Minibinder edits against a Thalassomonas type III secretion system chaperone

The binder covers one face of a β-sheet in the target, a type III secretion system chaperone from Thalassomonas. It also reaches an exposed strand edge, a hydrophobic pocket beside that edge and several acidic loops.

Target sequence: MSYENHQLQHWLNELGTEFDTQFTLTNEGSCMLQAGKKTSFALFADELNEGYSISCHLLDLPDQEREQLLSHALSLNMYQLETKGAAIALDETVGALFLCFTETFDKREYQDFKNILDNFIDKAEQLKKELKSNVNKAVGNIEDDGNAMLGMLRL

Starting design, a 65-residue minibinder: MIPQLELTIEEAEFVDGSTLATYAVYLQHRIRRLLRRDPDSPESKAKVRALEEILEAILRLYRAR

In silico complex, binder last:
């Protein structure tokens, strides 16, 4: 088991103790968890940064008005995520936006990991609402050319 | 509660689309790490093929929604 897998598995063991269960990484260093009824997220050991990553689905790309949605997501990345290491990302194979977070193991303890998971889930749920509201607004308001519509989406 | 998820194809028919999308990312990461760390062994290639078949099935279910 790699260094990254060992470190992440150690924190998953502590997390499992809180929930009286066992969370086990695959040999590739991955695990998928579900928070509450609505939010599933995936954890990955990340040898590239000696740390770990988290990913969670936010919103499917709509058939139309993708430029407005993507522009809004990029805008949120600039000032609104408030957490170093977080980003809204596109997975083109799936055709959807995801919240992604990356952190190193260095100088971190289990409580930091637990706080990060809780905050990530809260932020993902907040962003789902923000992005969905923006899509509904853009579809309902219609008919702008790109410059005016982009200004409206950024409000 | 944070239950761990391991889906069979049969179980995948009954989960919501958001979970299927995240599971697809989970499978992609597993495949990518196998290819990065051990691309040439027959064991790794066989596991990559198995994961790719599951991923294709998951994406089919997801796209049918």
């Amino acid at each position: 088991m790699s260094y990254e897998n060992h470190q992440l598995q150690h924190w998953l063991n502590e997390l499992g103790t809180e929930f009286d269960t066992q969370f086990t990484l695959t040999n590739e260093g991955s695990c998928m968890l579900q928070a509450g009824k609505k939010t599933s997220f995936a954890l990955f050991a990340d040898e590239l940064n000696e740390g770990y990553s988290i990913s969670c689905h936010l919103l499917d790309l709509p058939d139309q008005e993708r430029e407005q949605l993507l522009s809004h997501a990029l805008s949120l990345n600039m000032y609104q995520l408030e957490t170093k290491g977080a980003a809204i990302a596109l997975d083109e194979t799936v055709g959807a936006l995801f919240l992604c977070f990356t952190e190193t193991f260095d100088k971190r303890e289990y409580q930091d990991f637990k706080n990060i998971l809780d905050n990530f889930i809260d932020k993902a749920e907040q962003l789902k609402k923000e992005l969905k509201s923006n899509v509904n607004k853009a579809v309902g308001n219609i008919e702008d050319d790109g410059n005016a519509m982009l200004g409206m989406l950024r409000l | 509660m944070i239950p761990q998820l391991e889906l069979t194809i049969e179980e995948a028919e009954f989960v919501d689309g958001s979970t299927l999308a995240t599971y697809a990312v989970y499978l992609q990461h597993r495949i990518r790490r196998l290819l990065r760390r051990d691309p040439d062994s027959p064991e790794s290639k066989a596991k990559v093929r198995a994961l790719e078949e599951i991923l294709e099935a998951i994406l089919r279910l997801y796209r049918a929604r």

The binder's N-terminal strand pairs with the target's backbone at M32 and Q34. Its helix 2 lies across the sheet, and its helix 3 reaches the target's E28, D60 and V94. All structures and outcomes here are computed, not measured, with ranks reflecting how a structure prediction model rates each interface. Each mutant is made from the working design, the best so far, and compared with it.

Mutant 1. Y26R ranks worse and is dropped. In helix 2, the binder's tyrosine lies against the target's S30, C31 and M32. Arginine keeps these neighbours, hydrogen bonds to S30 and reaches the target's F44, so the loss is not for want of contacts. A flat aromatic ring probably suits this uncharged stretch of sheet better than a flexible, charged chain.

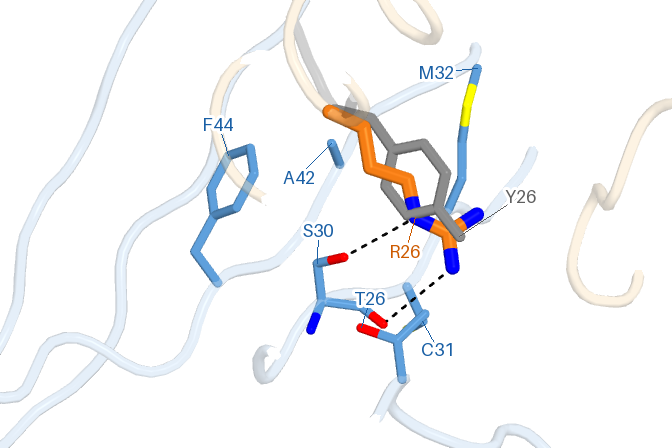
Y26R beside the target's S30, C31, M32 and F44, with the old side chain gray, the new one orange and target residues blue. These views use one predicted model apiece and draw its polar contacts as dashes; the discussion ignores those that don't recur across predictions.

Mutant 2. R33H leaves the rank about where it was, and the working design stands. This helix 2 arginine forms salt bridges with the target's E4 and E47 and hydrogen bonds with its S2, N5 and E28 backbone. Histidine only rests against E28. The polar network may be worth less than it looks, or the binder's R37 may compensate by pairing with E47.

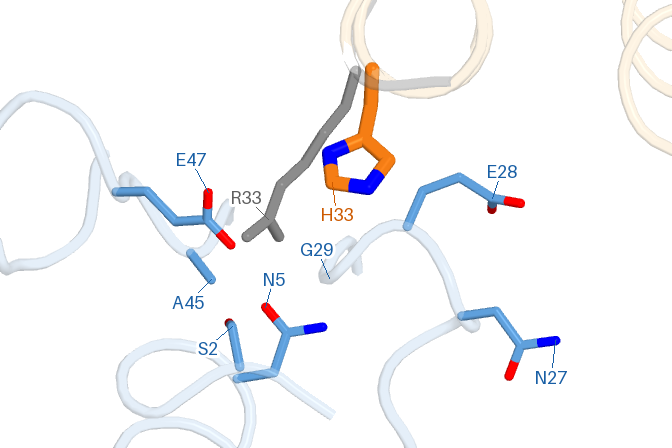
R33H with the target's S2, N5, E28 and E47.

Mutant 3. With A21M the design ranks worse, so alanine stays. It sits on helix 2 against the target's H57 and F98. Methionine touches both and adds the target's V94, but the binder's Q28 loses its contacts with the target's D91 and T93. The larger side chain may crowd a spot where the helix needs to lie close.

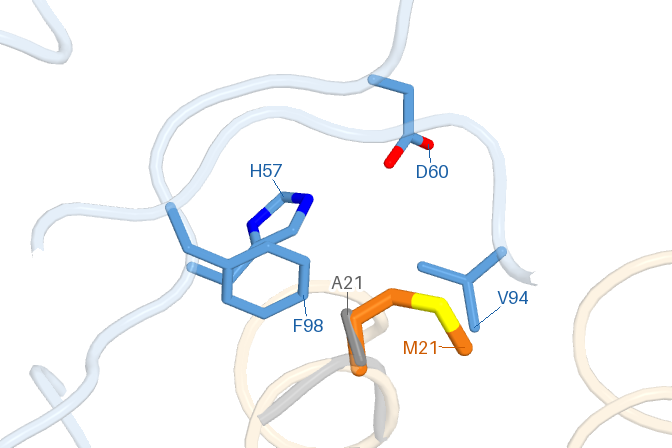
A21M with the target's H57, V94 and F98.

Mutant 4. R36H makes no real difference to the rank and is not kept. The helix 2 arginine forms a salt bridge with the target's E47, whereas histidine finds no lasting partner. That bridge appears dispensable, as solvent-exposed charge pairs often are.

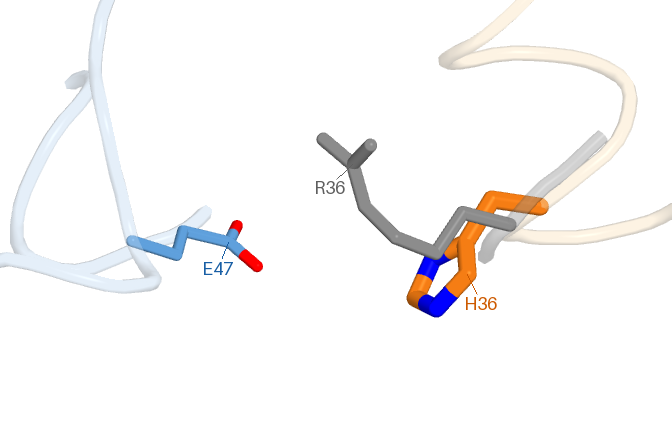
R36H near the target's E47.

Mutant 5. K47R ranks level with the working design, which keeps its lysine. Either side chain reaches from helix 3 to form a salt bridge with the target's E28. The edit preserves both charge and partner, which plausibly explains the tie.

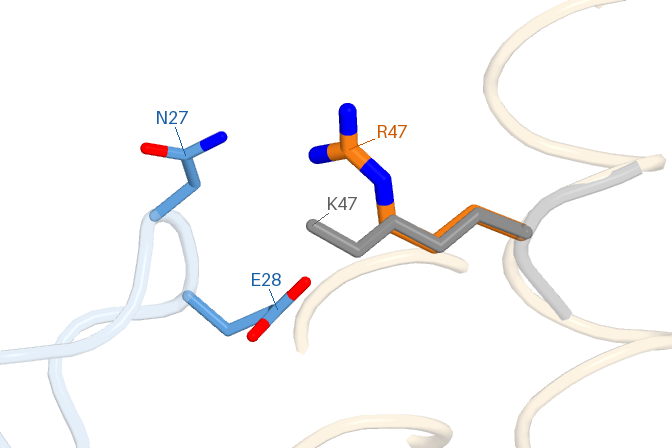
K47R with the target's N27 and E28.

Mutant 6. R30H ranks far worse and is discarded. From helix 2, arginine lies along the target's T26, E28 and S30 and forms a salt bridge with E28. The shorter, mostly neutral histidine touches only E28, with a hydrogen bond replacing the bridge. The binder's N-terminal strand also shifts, and its P3 loses the backbone pairing with the target's Q34. This loop seems to call for arginine's reach and charge, though the strand movement complicates that reading.

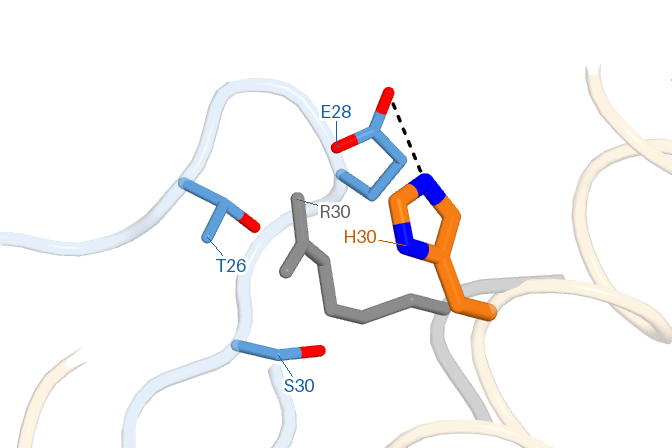
R30H with the target's T26, E28 and S30.

Mutant 7. Y23R has little effect on the rank and is not carried forward. Tyrosine and arginine both lean on the target's M32 from helix 2, so a ring seems unnecessary here. The binder's P3 again lets go of the target's Q34, but this time its I2 takes over the backbone pairing, which may be why the shift is tolerated.

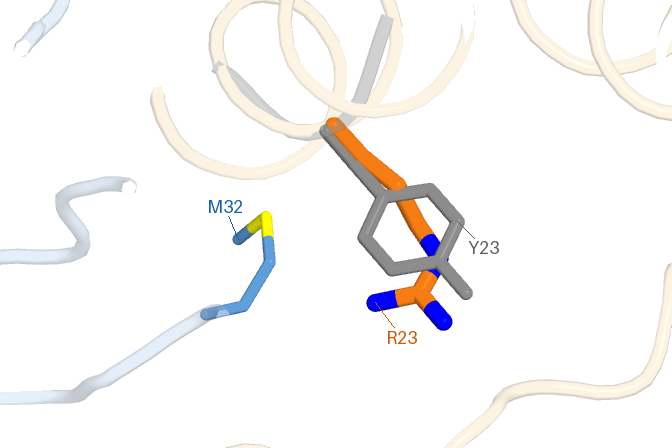
Y23R beside the target's M32.

Mutant 8. For H29F the rank is essentially unchanged, and histidine stays. Both rings sit on the target's F44, and making this helix 2 position more hydrophobic brings no predicted gain. Further along, the binder's R37 replaces its R36 as the partner of the target's E47, which suggests those charge pairs are interchangeable.

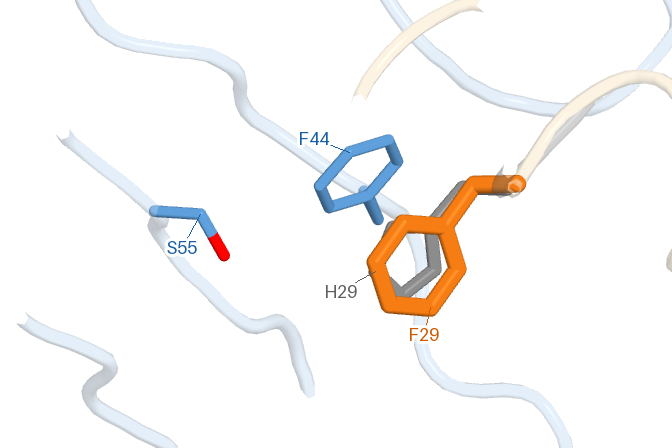
H29F with the target's F44 and S55.

Mutant 9. R36I ranks about the same, leaving the working design as it is. Isoleucine gives up the salt bridge with the target's E47 and makes no stable contact in its place. Together with R36H, this suggests that the end of helix 2 depends little on this side chain.

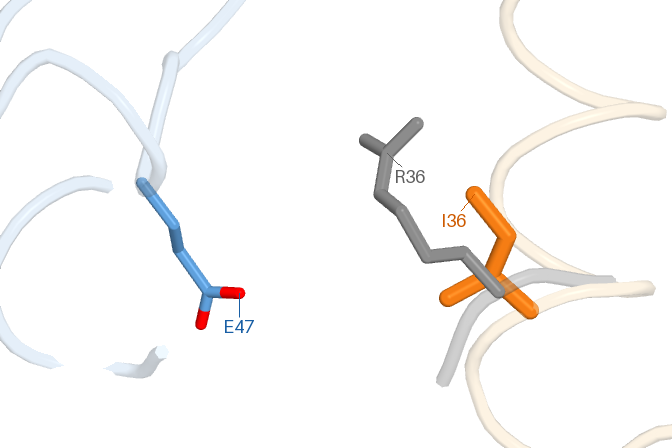
R36I near the target's E47.

Mutant 10. S18G neither raises nor lowers the rank appreciably, so serine remains. Early in helix 2, it touches and hydrogen bonds to the target's H57, which glycine only grazes. The bond evidently adds little, perhaps because the binder's A21 and T22 also contact H57.

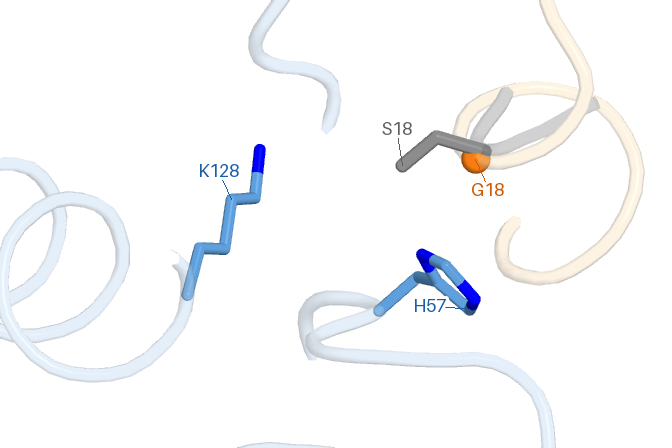
S18G with the target's H57 and K128.

Mutant 11. I2M ranks better and becomes the working design. This residue of the N-terminal strand sits in the pocket formed by the target's F19, F23, L33 and F41. Methionine touches the same residues as isoleucine, so the contacts alone do not explain the gain. Its longer, unbranched chain may settle more comfortably among the aromatic rings.

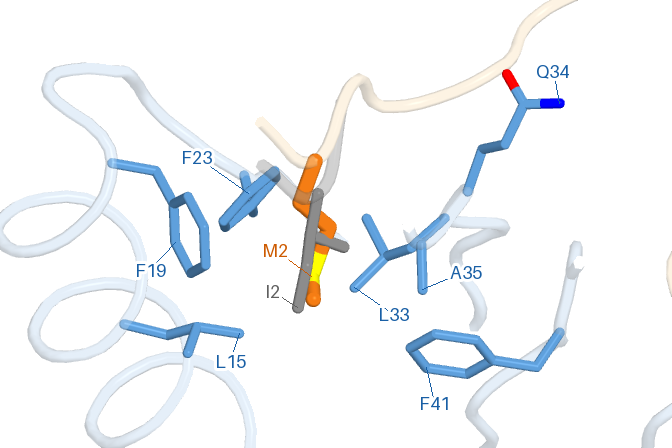
I2M among the target's F19, F23, L33 and F41.

Mutant 12. R33K ties, more or less, with the new working design and is set aside. Lysine keeps the salt bridge with the target's E47 and the contacts with its E28. It trades hydrogen bonds to the target's S2 and N5 for one to the backbone of A45. As with R33H, the links to the target's N-terminus look optional.

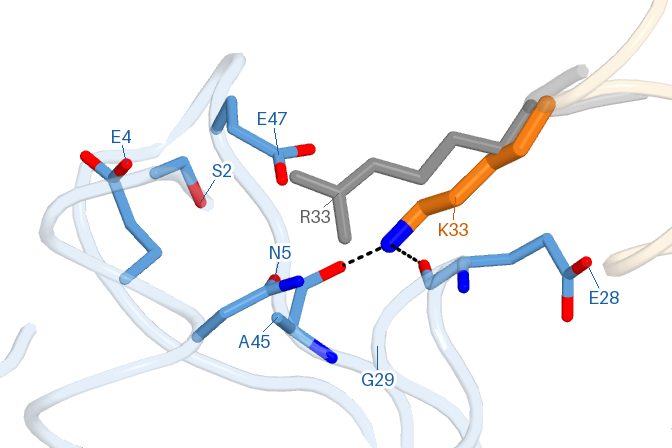
R33K with the target's S2, N5, E28, A45 and E47.

Mutant 13. Y62R brings no clear change in rank, and tyrosine is retained. Near the end of helix 3, it hydrogen bonds to the target's D60 and rests against both D60 and V94. Arginine forms a salt bridge with D60, still touches V94 and bonds to its backbone, while the binder's R63 loses its bond to the target's T93. The gains and losses may simply cancel.

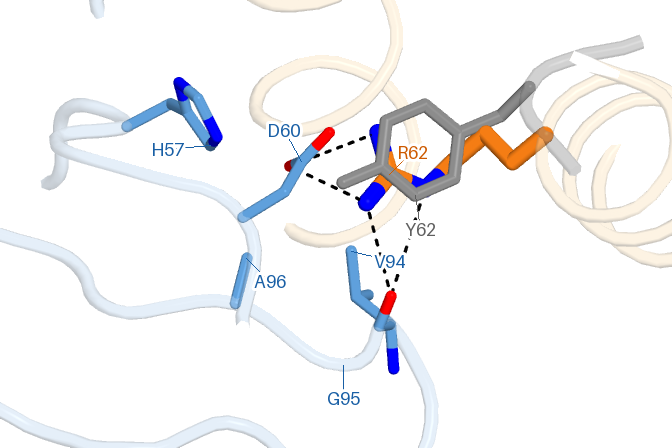
Y62R with the target's D60 and V94.

Mutant 14. R33Y holds roughly the same rank and is not adopted. Tyrosine loses arginine's hydrogen bonds and its salt bridge with the target's E47, keeping only the packing against the target's E28. That packing is common to every residue tried here, while positive charge appears unnecessary.

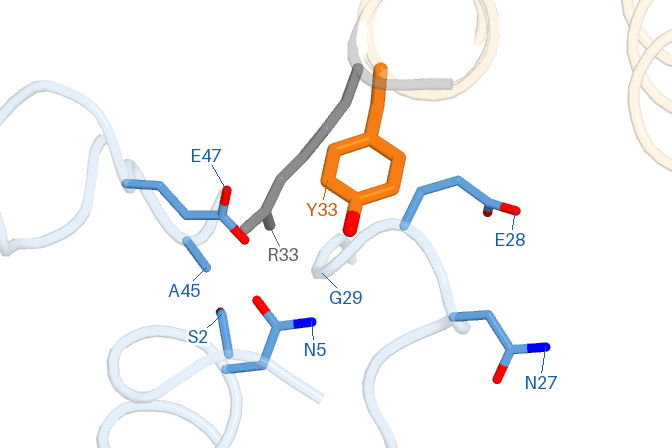
R33Y with the target's S2, N5, E28 and E47.

Mutant 15. L34M ranks much like the working design, so leucine stays. Both residues lie against the target's E28 from helix 2. They are similar in size and hydrophobicity, and methionine finds no new partner, which fits the flat result.

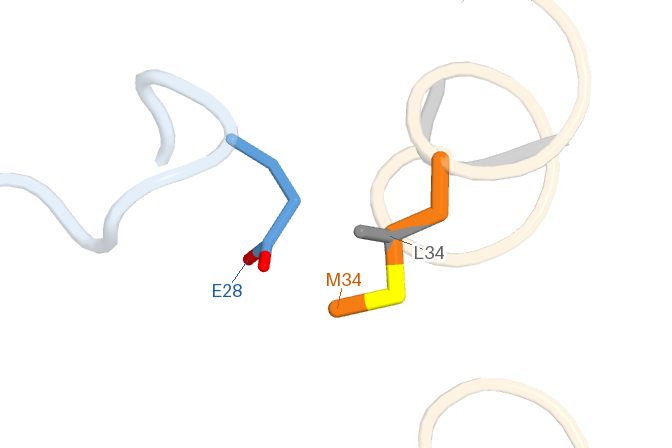
L34M beside the target's E28.

Mutant 16. M2Y leaves the rank about even, and methionine is kept. Tyrosine holds on to the target's F19, L33 and F41 but loses F23. It also reaches the target's L15, A35 and L117 and hydrogen bonds to D118. The pocket can apparently house a large aromatic residue, yet the wider reach earns no predicted advantage.

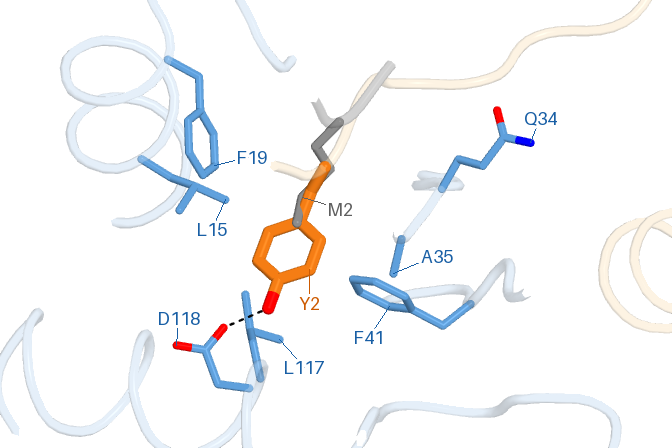
M2Y with the target's L15, F19, A35, F41, L117 and D118.

Mutant 17. P3E ranks better and joins I2M in the working design. Glutamate keeps proline's backbone hydrogen bond with the target's Q34 but no longer packs against that residue. On either side, the binder's M2 gains contact with the target's A35, and its Q4 with the target's C31. Proline restricts the backbone and fits poorly in β-strands, so removing it may let the strand lie more snugly. The glutamate makes no salt bridge, so there is little reason to credit its charge.

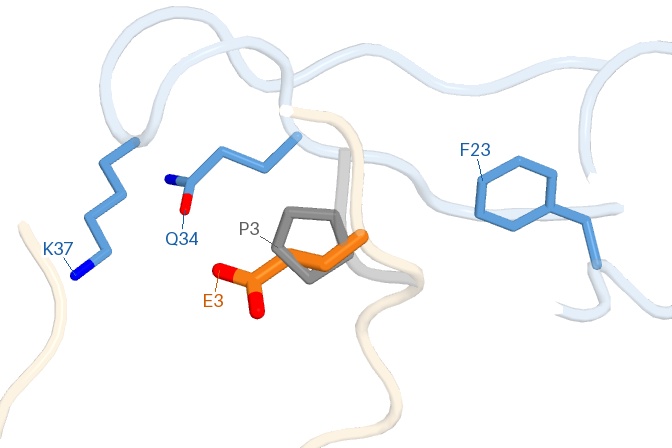
P3E with the target's F23, Q34 and K37.

Mutant 18. M1S ranks no differently to speak of, and the working design is unchanged. The binder's first residue hydrogen bonds to the target's G36, backbone to backbone, and methionine also touches the target's K37. Serine keeps only the backbone bond, which suggests the side chain contributes little.

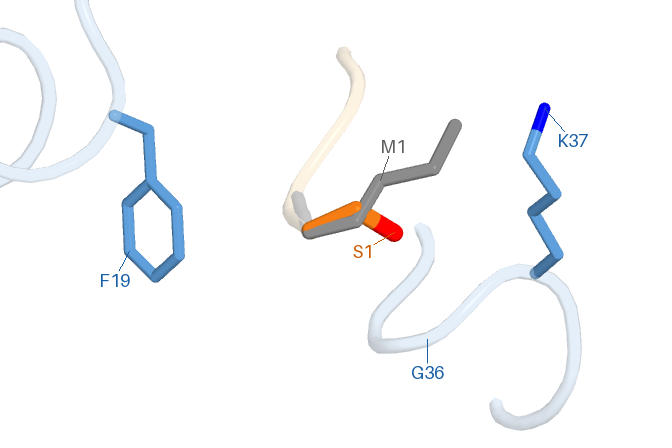
M1S with the target's F19, G36 and K37.

The best design overall is I2M/P3E. It ranks far better than the starting design, and its interface is predicted with confidence.

Final sequence: MMEQLELTIEEAEFVDGSTLATYAVYLQHRIRRLLRRDPDSPESKAKVRALEEILEAILRLYRAR

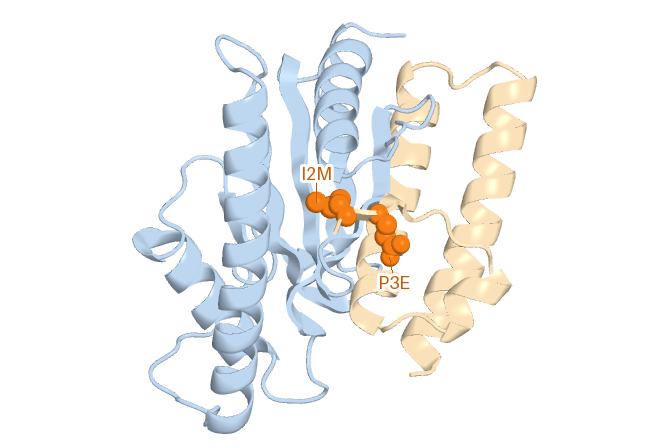
The final complex, with the target pale blue, the binder pale orange and the side chains changed by I2M/P3E as orange spheres.

The predictions favor a binder that pairs a strand with the target's edge at M32 and Q34 and fills the pocket of F19, F23, L33 and F41. Both gains come from this strand. Binder position 2 does better with methionine than isoleucine, with tyrosine about as good as methionine. Position 3 does better with glutamate than proline, probably for backbone reasons.

On helix 2, the predictions favor a small residue at position 21 against the target's H57 and F98, tyrosine at 26 over the target's S30 to M32, and arginine at 30 along the target's T26, E28 and S30. The changes to avoid are added bulk at 21, arginine in place of the ring at 26 and, above all, histidine at 30. Each of these preferences rests on a single substitution.

Binder positions 1, 18, 23, 29, 33, 34, 36, 47 and 62 tolerate the edits tried, one at a time, without improving. The salt bridges from positions 33 and 36 to the target's E47 look individually expendable, and extra contacts alone do not promise stronger predicted binding. The fit of the strand and the middle of helix 2 appears to matter most.